Nanobody mutations against vacuolar protein sorting-associated protein 35

The target is vacuolar protein sorting-associated protein 35 from Mesangiospermae: MNVFGVENRDTLTHKATGYSAKLLKKPDQCRAVYACSHLFWVDEQDGTKDGERVLLCLKRALRIANAAQQMANATRGSSGPVILFIEILNKYIYFFEKGNPQITSSVLQGLIELIKTEMQSDSTSDPSADAFLASTLRYIQFQKQKGGVMGEKYEPIKV

The starting nanobody, numbered sequentially like the target: EVQLVESGGGLVQPGGSLRLSCAASGFDIFILRMAWFRQAPGKEREGVSGISARRGSTYYADSVKGRFTISSDNAKNTVYLQMNSLRPEDTAVYYCARYKELTSTRLRPSEMAYWGKGTLVTVSS

Predicted structure:
């Protein structure tokens, strides 16, 4: 029998008011979507290298993460999943280093600034996100200091 | 590598309409803030409208409120300015611009990092 009269109302409440239940689903959707980027760019000599579809996957993941973050920003005392932006940034960095022409240093800079802005406005701290961003920025700075081809790619980025 | 390419300018009669486009490349207009400016002959460049696609917000100078609408198509990485009820004082070169920072809402030239080359709009009988 339908034992879930109360659960049906809870389900409708999540669908109708949606915010908290949507947040619980968004991280998995975001991660599945940005992982699809690897279907379009295979790091092999004759592998597919569809830079445009990679970027579309990453942009879609970014929109999912942003939707969750904007909902959290509208709710006092709520913390958004800012770590998702940092995960996406690291995926952008991977393809940037692989030479995807659709991913420029200016694109990376914009993502870094978005993450810093959202972490500043977040009502609660996330030590895991703080550490992950710090590690990512330290990596970029290290590449700049090393120089060479990769250092030149990162040179326009201010961390 | 950042490019902003405006189009859609031209000659139009008072009361007419034009739609300007700004095709952006080298960055994602969804993440960053964009603006339209204009410069009439002999005048300083002035802000017209701004947009943050990510936050879903738009801003307008008082002189164009109710007549102009800024919008974006994130899939095409393009910003638009729909200009209605045009007046001779709207005659100017219109510029697309990208903000330096994500948090600025001021329509000041000093807030902008990149500029297009502009498109001329002439409103004349």
């Amino acid at each position: 029998m339908n034992v879930f009269g109360v659960e049906n109302r809870d389900t409708l409440t999540h669908k109708a008011t949606g915010y908290s239940a949507k947040l619980l689903k968004k991280p998995d959707q975001c991660r599945a979507v940005y992982a699809c980027s690897h279907l379009f760019w295979v790091d092999e000599q004759d592998g597919t290298k569809d830079g445009e579809r990679v970027l579309l996957c990453l942009k879609r993941a970014l929109r999912i993460a942003n939707a969750a973050q904007q909902m959290a920003n509208a709710t006092r005392g709520s913390s958004g999943p800012v770590i998702l932006f940092i995960e996406i940034l690291n995926k952008y960095i991977y393809f940037f280093e692989k030479g995807n022409p659709q991913i420029t240093s200016s694109v990376l800079q914009g993502l870094i600034e978005l993450i810093k802005t959202e972490m500043q406005s977040d009502s609660t701290s996330d030590p895991s996100a703080d550490a992950f961003l710090a590690s990512t920025l330290r990596y970029i700075q290290f590449q700049k200091q090393k120089g060479g081809v990769m250092g030149e790619k990162y040179e326009p980025i201010k961390v | 590598e950042v490019q902003l390419v405006e189009s859609g300018g031209g000659l139009v009669q008072p009361g007419g309409s034009l739609r300007l486009s700004c095709a952006a490349s080298g960055f994602d207009i969804f993440i960053l803030r964009m603006a339209w400016f204009r410069q009439a002959p002999g005048k300083e460049r002035e802000g017209v409208s701004g947009i943050s696609a990510r936050r879903g917000s738009t801003y307008y100078a008082d002189s164009v409120k109710g007549r102009f609408t800024i919008s974006s198509d994130n899939a095409k990485n393009t910003v638009y300015l729909q200009m209605n009820s045009l007046r001779p004082e709207d005659t100017a070169v219109y510029y697309c611009a990208r903000y330096k920072e994500l948090t600025s809402t001021r329509l000041r030239p000093s807030e902008m990092a990149y500029w297009g080359k502009g498109t001329l709009v002439t409103v004349s009988s």

All structures and outcomes here are computed predictions, plausible but untested by experiment.

What happens with tyrosine in place of Leu32, aspartate in place of Glu101 and proline in place of Arg106, three binder residues with no lasting target contact? Predicted binding is improved, and this design becomes the running best. Tyr32, in CDR1, rests against target Gly110, while the other two remain off the interface and binder Arg55 loses its salt bridge to target Glu118. Glycine leaves room on a helix for a ring to lie flat, which may explain the gain, though the mutations are not tested separately.

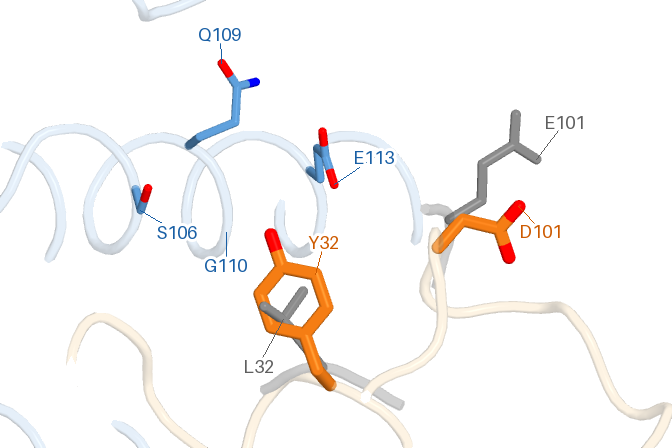
Tyr32 and Asp101 replace Leu32 and Glu101, with old side chains gray, new ones orange, and target Ser106, Gln109, Gly110 and Glu113 blue. Throughout, dashed lines are the polar contacts of just the one model drawn; only those that persist from model to model count as bonds in the text.

Can the binder take tyrosine in place of Phe30, valine in place of Ile31 and lysine in place of Arg54? Phe30 lies against target Leu62, Arg63 and Asn66, and Ile31 against target Leu62, Gly110 and Leu114. Arg54 has a backbone hydrogen bond to target Asn66, touches Leu114 and forms a salt bridge with Glu118. Predicted binding is far weaker than for the running best. The nanobody cannot be placed reliably, suggesting that at least one position needs a precise shape as well as similar chemistry.

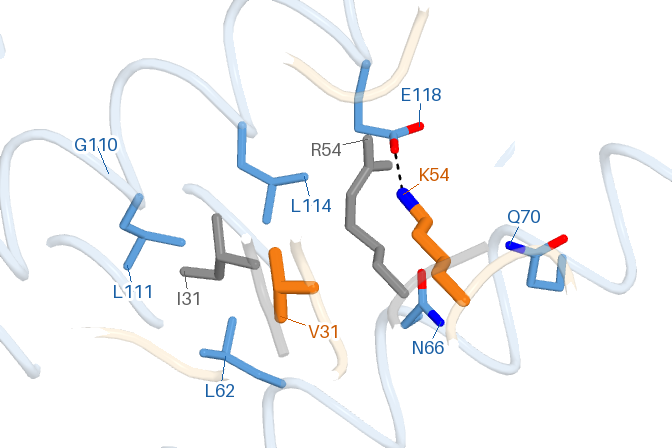
Lys54 and Val31 replace Arg54 and Ile31, shown with target Leu62, Asn66, Leu114 and Glu118.

What about leucine in place of Asp28, proline in place of Ile31 and serine in place of Tyr32? Asp28 grazes target Lys59 and Leu62, while the other two both meet target Gly110. The design scores far below the running best, with no dependable binding position. Proline may distort CDR1 and serine removes the ring, but their effects cannot be separated.

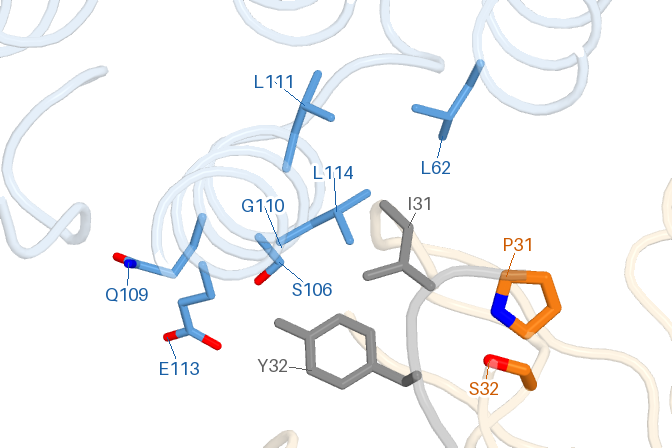
Pro31 and Ser32 replace Ile31 and Tyr32, overlaid on the earlier pose with target Leu62, Gly110 and Leu114.

How does asparagine in place of Tyr32, the ring over target Gly110, fare alone? Predicted affinity decreases. Asn32 makes no lasting contact, although binder Arg54 gains a hydrogen bond to target Asn66 and binder Arg98 gains one to target Ser106. The ring's broad contact appears to be worth more than these bonds.

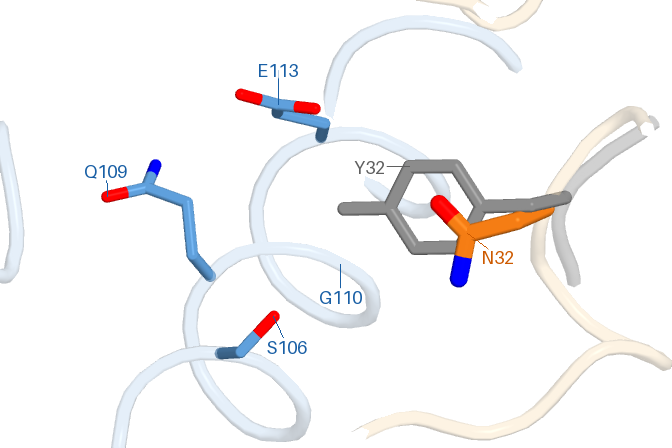
Asn32 replaces Tyr32, shown with target Ser106, Gln109, Gly110 and Glu113.

What does serine do in place of Leu102, the CDR3 residue resting on target Glu113 and Leu114? Predicted binding is reduced. Ser102 keeps no regular contact with the target, probably because it is too short and polar to cover the surface that leucine reaches.

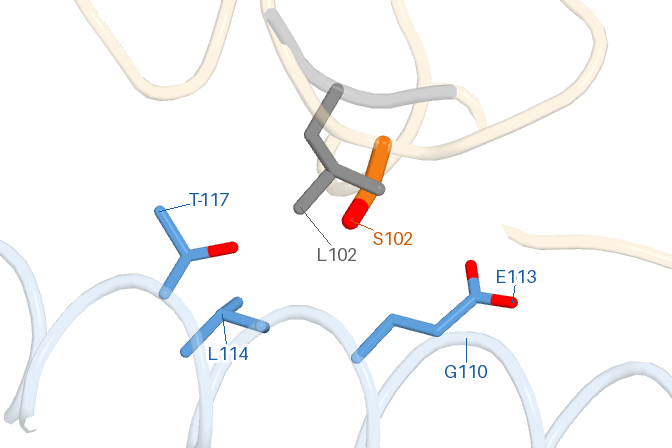
Ser102 replaces Leu102, shown with target Gly110, Glu113, Leu114 and Thr117.

How does the same patch, target Glu113 and Leu114, respond to arginine in place of Leu102? This design is expected to be a much weaker binder than the running best. Arg102 leans on target Glu113 and hydrogen-bonds to its backbone and to Thr117, but it forms no salt bridge and loses Leu114. The new polar bonds seem a poor exchange for hydrophobic contact.

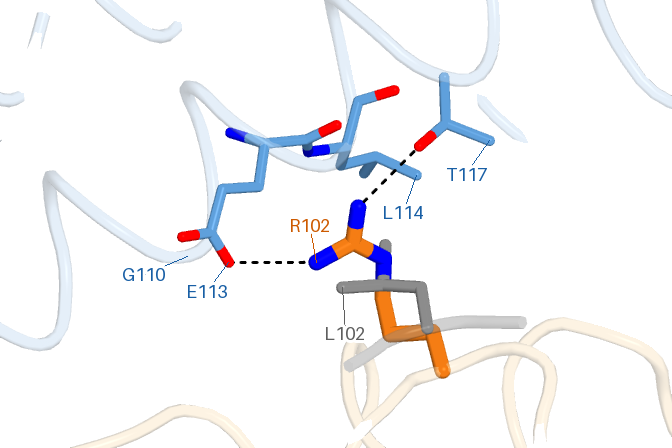
Arg102 replaces Leu102, shown with target Glu113, Leu114 and Thr117.

What follows from glutamate in place of Ile31, which sits among target Leu62, Gly110 and Leu114? Predicted affinity decreases sharply, and the arrangement of the complex becomes uncertain. A likely reason is the cost of stripping water from a charged group to put it between two leucines.

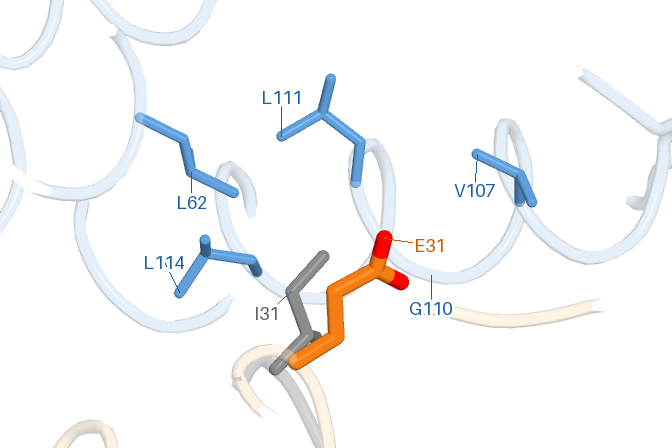
Glu31 replaces Ile31, overlaid on the earlier pose with target Leu62, Gly110 and Leu114.

Can histidine serve in place of Arg54, which contacts target Asn66, Leu114 and Glu118? Predicted binding is greatly reduced, leaving no trustworthy contacts to inspect. Histidine is shorter and mostly uncharged, so it probably cannot both lie along target Leu114 and pair with Glu118.

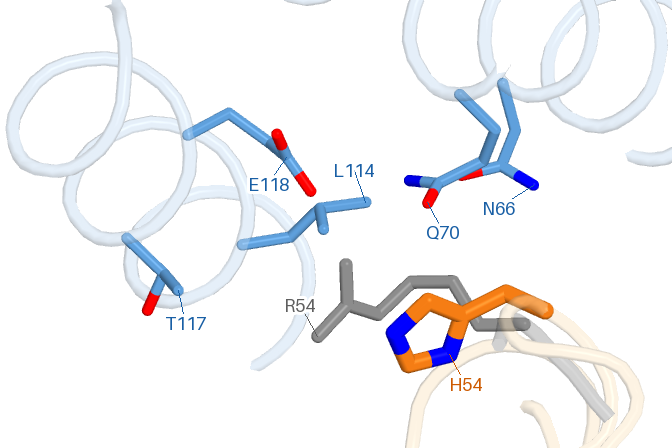
His54 replaces Arg54, overlaid on the earlier pose with target Asn66, Leu114 and Glu118.

What is the effect of aspartate in place of Phe30, the ring against target Leu62, Arg63 and Asn66? The design scores far below the running best and has no well-defined placement. Although aspartate could in principle pair with target Arg63, this surface seems to prefer a broad nonpolar partner.

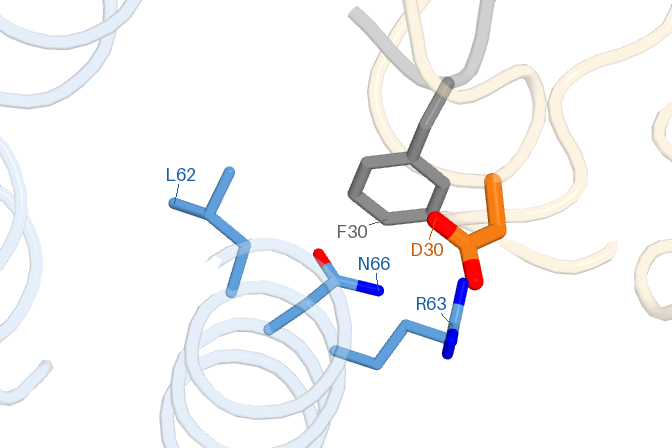
Asp30 replaces Phe30, shown with target Leu62, Arg63 and Asn66.

What if CDR1 carries leucine in place of Phe27, valine in place of Phe30 and phenylalanine in place of Tyr32? Phe27 skims target Val107, Phe30 covers the patch around target Arg63, and Tyr32 meets target Gly110. Predicted binding is much weaker, and the docking is unreliable. All three replacements are nonpolar, so hydrophobicity alone appears insufficient, though no single mutation can be blamed.

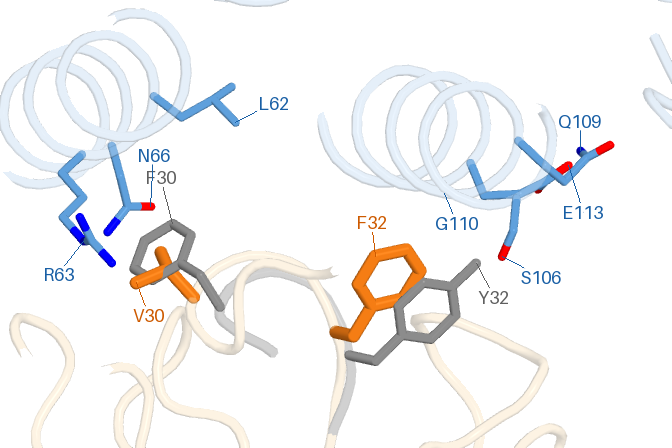
Phe32 and Val30 replace Tyr32 and Phe30, shown with target Leu62, Arg63, Gly110 and Glu113.

How does a design fare with valine in place of Gly26, glutamine in place of Asp28 and aspartate in place of Phe30? Gly26 brushes target Thr104, Ser106 and Val107, Asp28 lightly meets target Lys59 and Leu62, and Phe30 lies on target Leu62, Arg63 and Asn66. Predicted affinity decreases steeply, with no credible complex. Asp30 alone produces a similar loss, so little can be learned about the other two mutations.

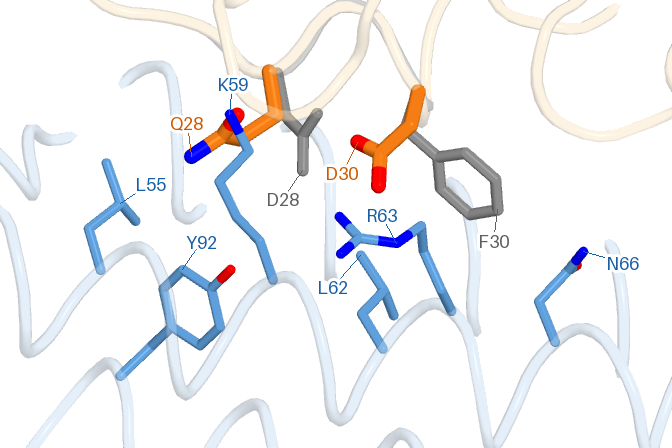
Asp30 and Gln28 replace Phe30 and Asp28, overlaid on the earlier pose with target Lys59, Leu62, Arg63 and Asn66.

What comes of glycine in place of Tyr32, serine in place of Leu102 and valine in place of Thr105? Tyr32 covers target Gly110, Leu102 covers target Glu113 and Leu114, and Thr105 has no regular target partner. Predicted binding is weaker than for the running best. Ser102 hydrogen-bonds to target Thr117, while Gly32 and Val105 hold no contact. One polar bond probably cannot make up for two bulky side chains.

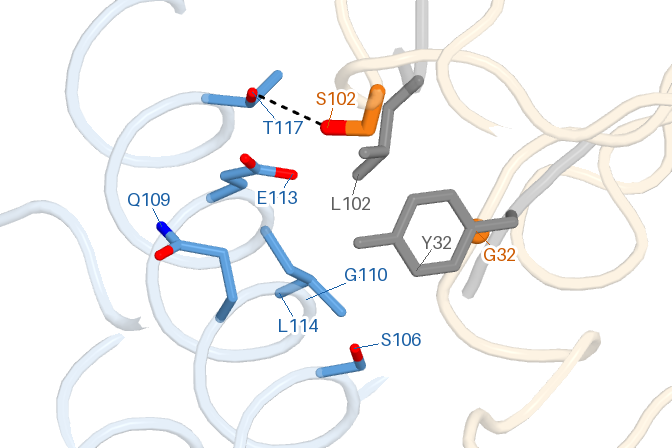
Ser102 and Gly32 replace Leu102 and Tyr32, shown with target Gly110, Glu113, Leu114 and Thr117.

Does the target accept tryptophan in place of Ile31, tyrosine in place of Arg54 and isoleucine in place of Leu102, three binder residues that all touch its Leu114? The design is expected to be a far weaker binder, and its position on the target is unresolved. Crowding by tryptophan and loss of the arginine's charge are both plausible causes.

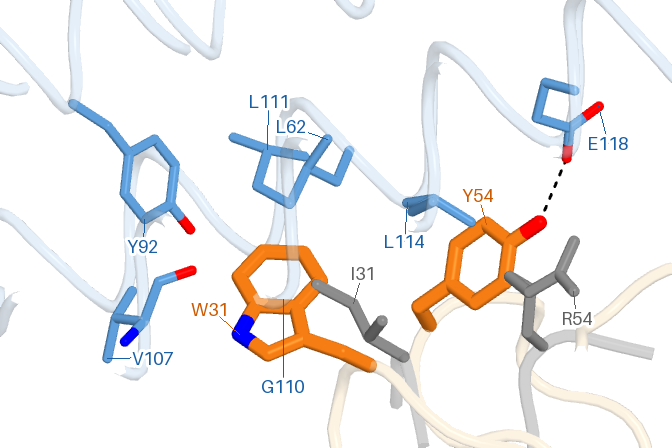
Trp31 and Tyr54 replace Ile31 and Arg54, shown with target Leu62, Gly110, Leu114 and Glu118.

What does asparagine do in place of Ile31, amid target Leu62, Gly110 and Leu114? Predicted binding is strongly reduced, and no reliable arrangement emerges. Asparagine is neutral and near isoleucine in size, which suggests that polarity is costly here even without a charge.

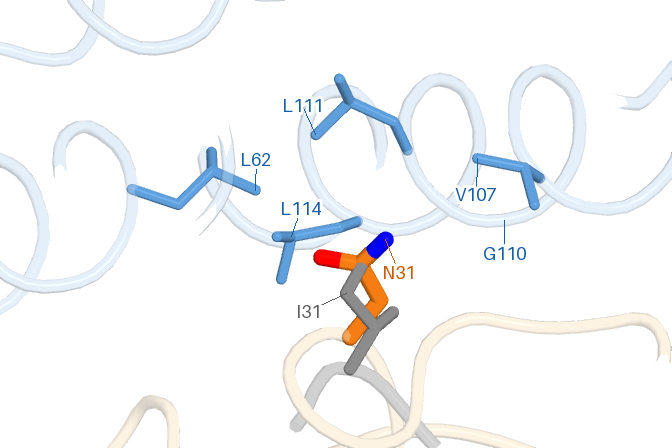
Asn31 replaces Ile31, shown with target Leu62, Gly110 and Leu114.

What about aspartate in place of Glu111, a CDR3 residue without a lasting target contact? Predicted binding is essentially unchanged, and the mutation is not kept. Asp111 also stays off the interface, where a shorter side chain of the same charge presumably matters little.

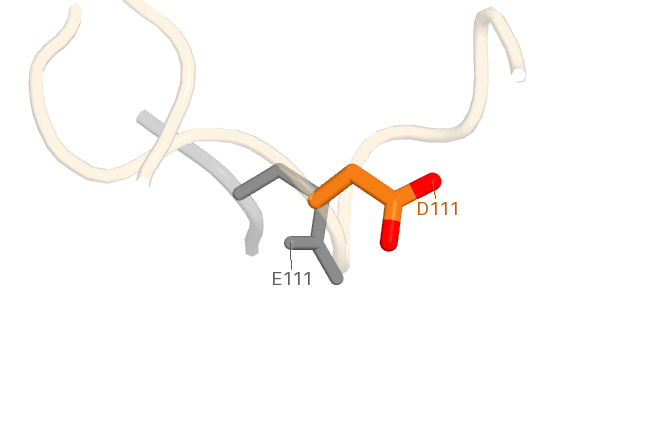
Asp111 replaces Glu111, with no target residue near enough to draw.

How does the binder fare with tryptophan in place of Phe27, methionine in place of Ile31 and glutamine in place of Tyr32? Phe27 grazes target Val107, Ile31 meets target Leu62, Gly110 and Leu114, and Tyr32 shares Gly110. This design scores far below the running best. Trp27 only brushes target Ser106 and Val107, Met31 keeps both leucines but trades target Gly110 for Leu111, and Gln32 hardly reaches Gly110. Poorer coverage of that glycine may contribute, though the contacts do not fully explain so large a loss.

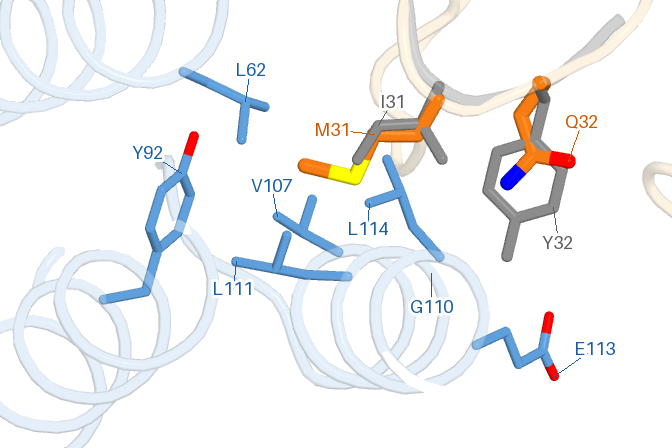
Met31 and Gln32 replace Ile31 and Tyr32, shown with target Leu62, Gly110, Leu111 and Leu114.

What happens with aspartate in place of Thr103, a CDR3 residue in faint contact with target Thr117? Predicted affinity increases, making this the running best. Asp103 still only grazes that threonine, while binder Arg55 gains a hydrogen bond to target Gln70. The local contacts do not explain the gain, which may be indirect.

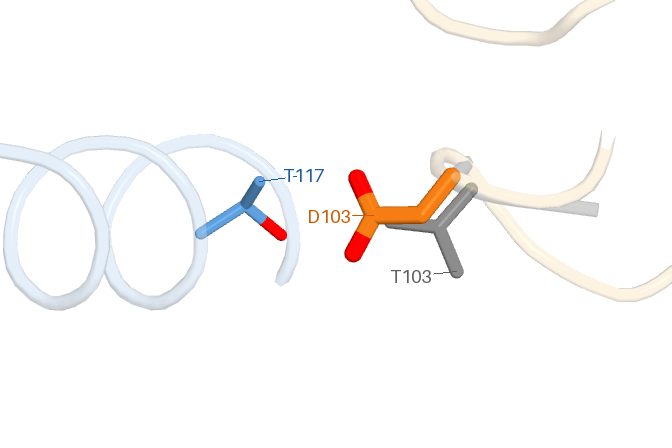
Asp103 replaces Thr103, shown with target Thr117.

The best design overall carries Tyr32, Asp101, Asp103 and Pro106: EVQLVESGGGLVQPGGSLRLSCAASGFDIFIYRMAWFRQAPGKEREGVSGISARRGSTYYADSVKGRFTISSDNAKNTVYLQMNSLRPEDTAVYYCARYKDLDSTPLRPSEMAYWGKGTLVTVSS

It is expected to be a much stronger binder than the starting nanobody, although its interface is modelled with only moderate confidence.

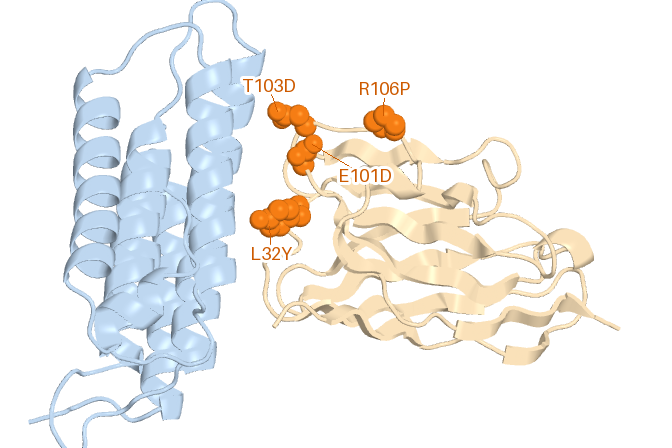
The final complex shows the target in pale blue, the binder in pale orange and the mutated side chains as orange spheres.

The predictions favor a binder that covers the target's helical surface around Leu62, Gly110 and Leu114. In CDR1, that means an aromatic Phe30, a compact nonpolar Ile31, and a Tyr32 that lies over target Gly110 and, in the final design, hydrogen-bonds to Glu113. In CDR2, they favor the long, positive Arg54 reaching across target Leu114 to Glu118. In CDR3, they favor a hydrophobic Leu102 with aspartate at position 103. Hydrogen bonds from binder Arg55 to target Gln70, and from the backbone of framework Asn74 to target Lys59, complete the modelled interface. The predictions argue against acidic or small polar residues at binder positions 30 and 31, removing the ring at 32, histidine at 54, and making 102 polar, even where new hydrogen bonds result.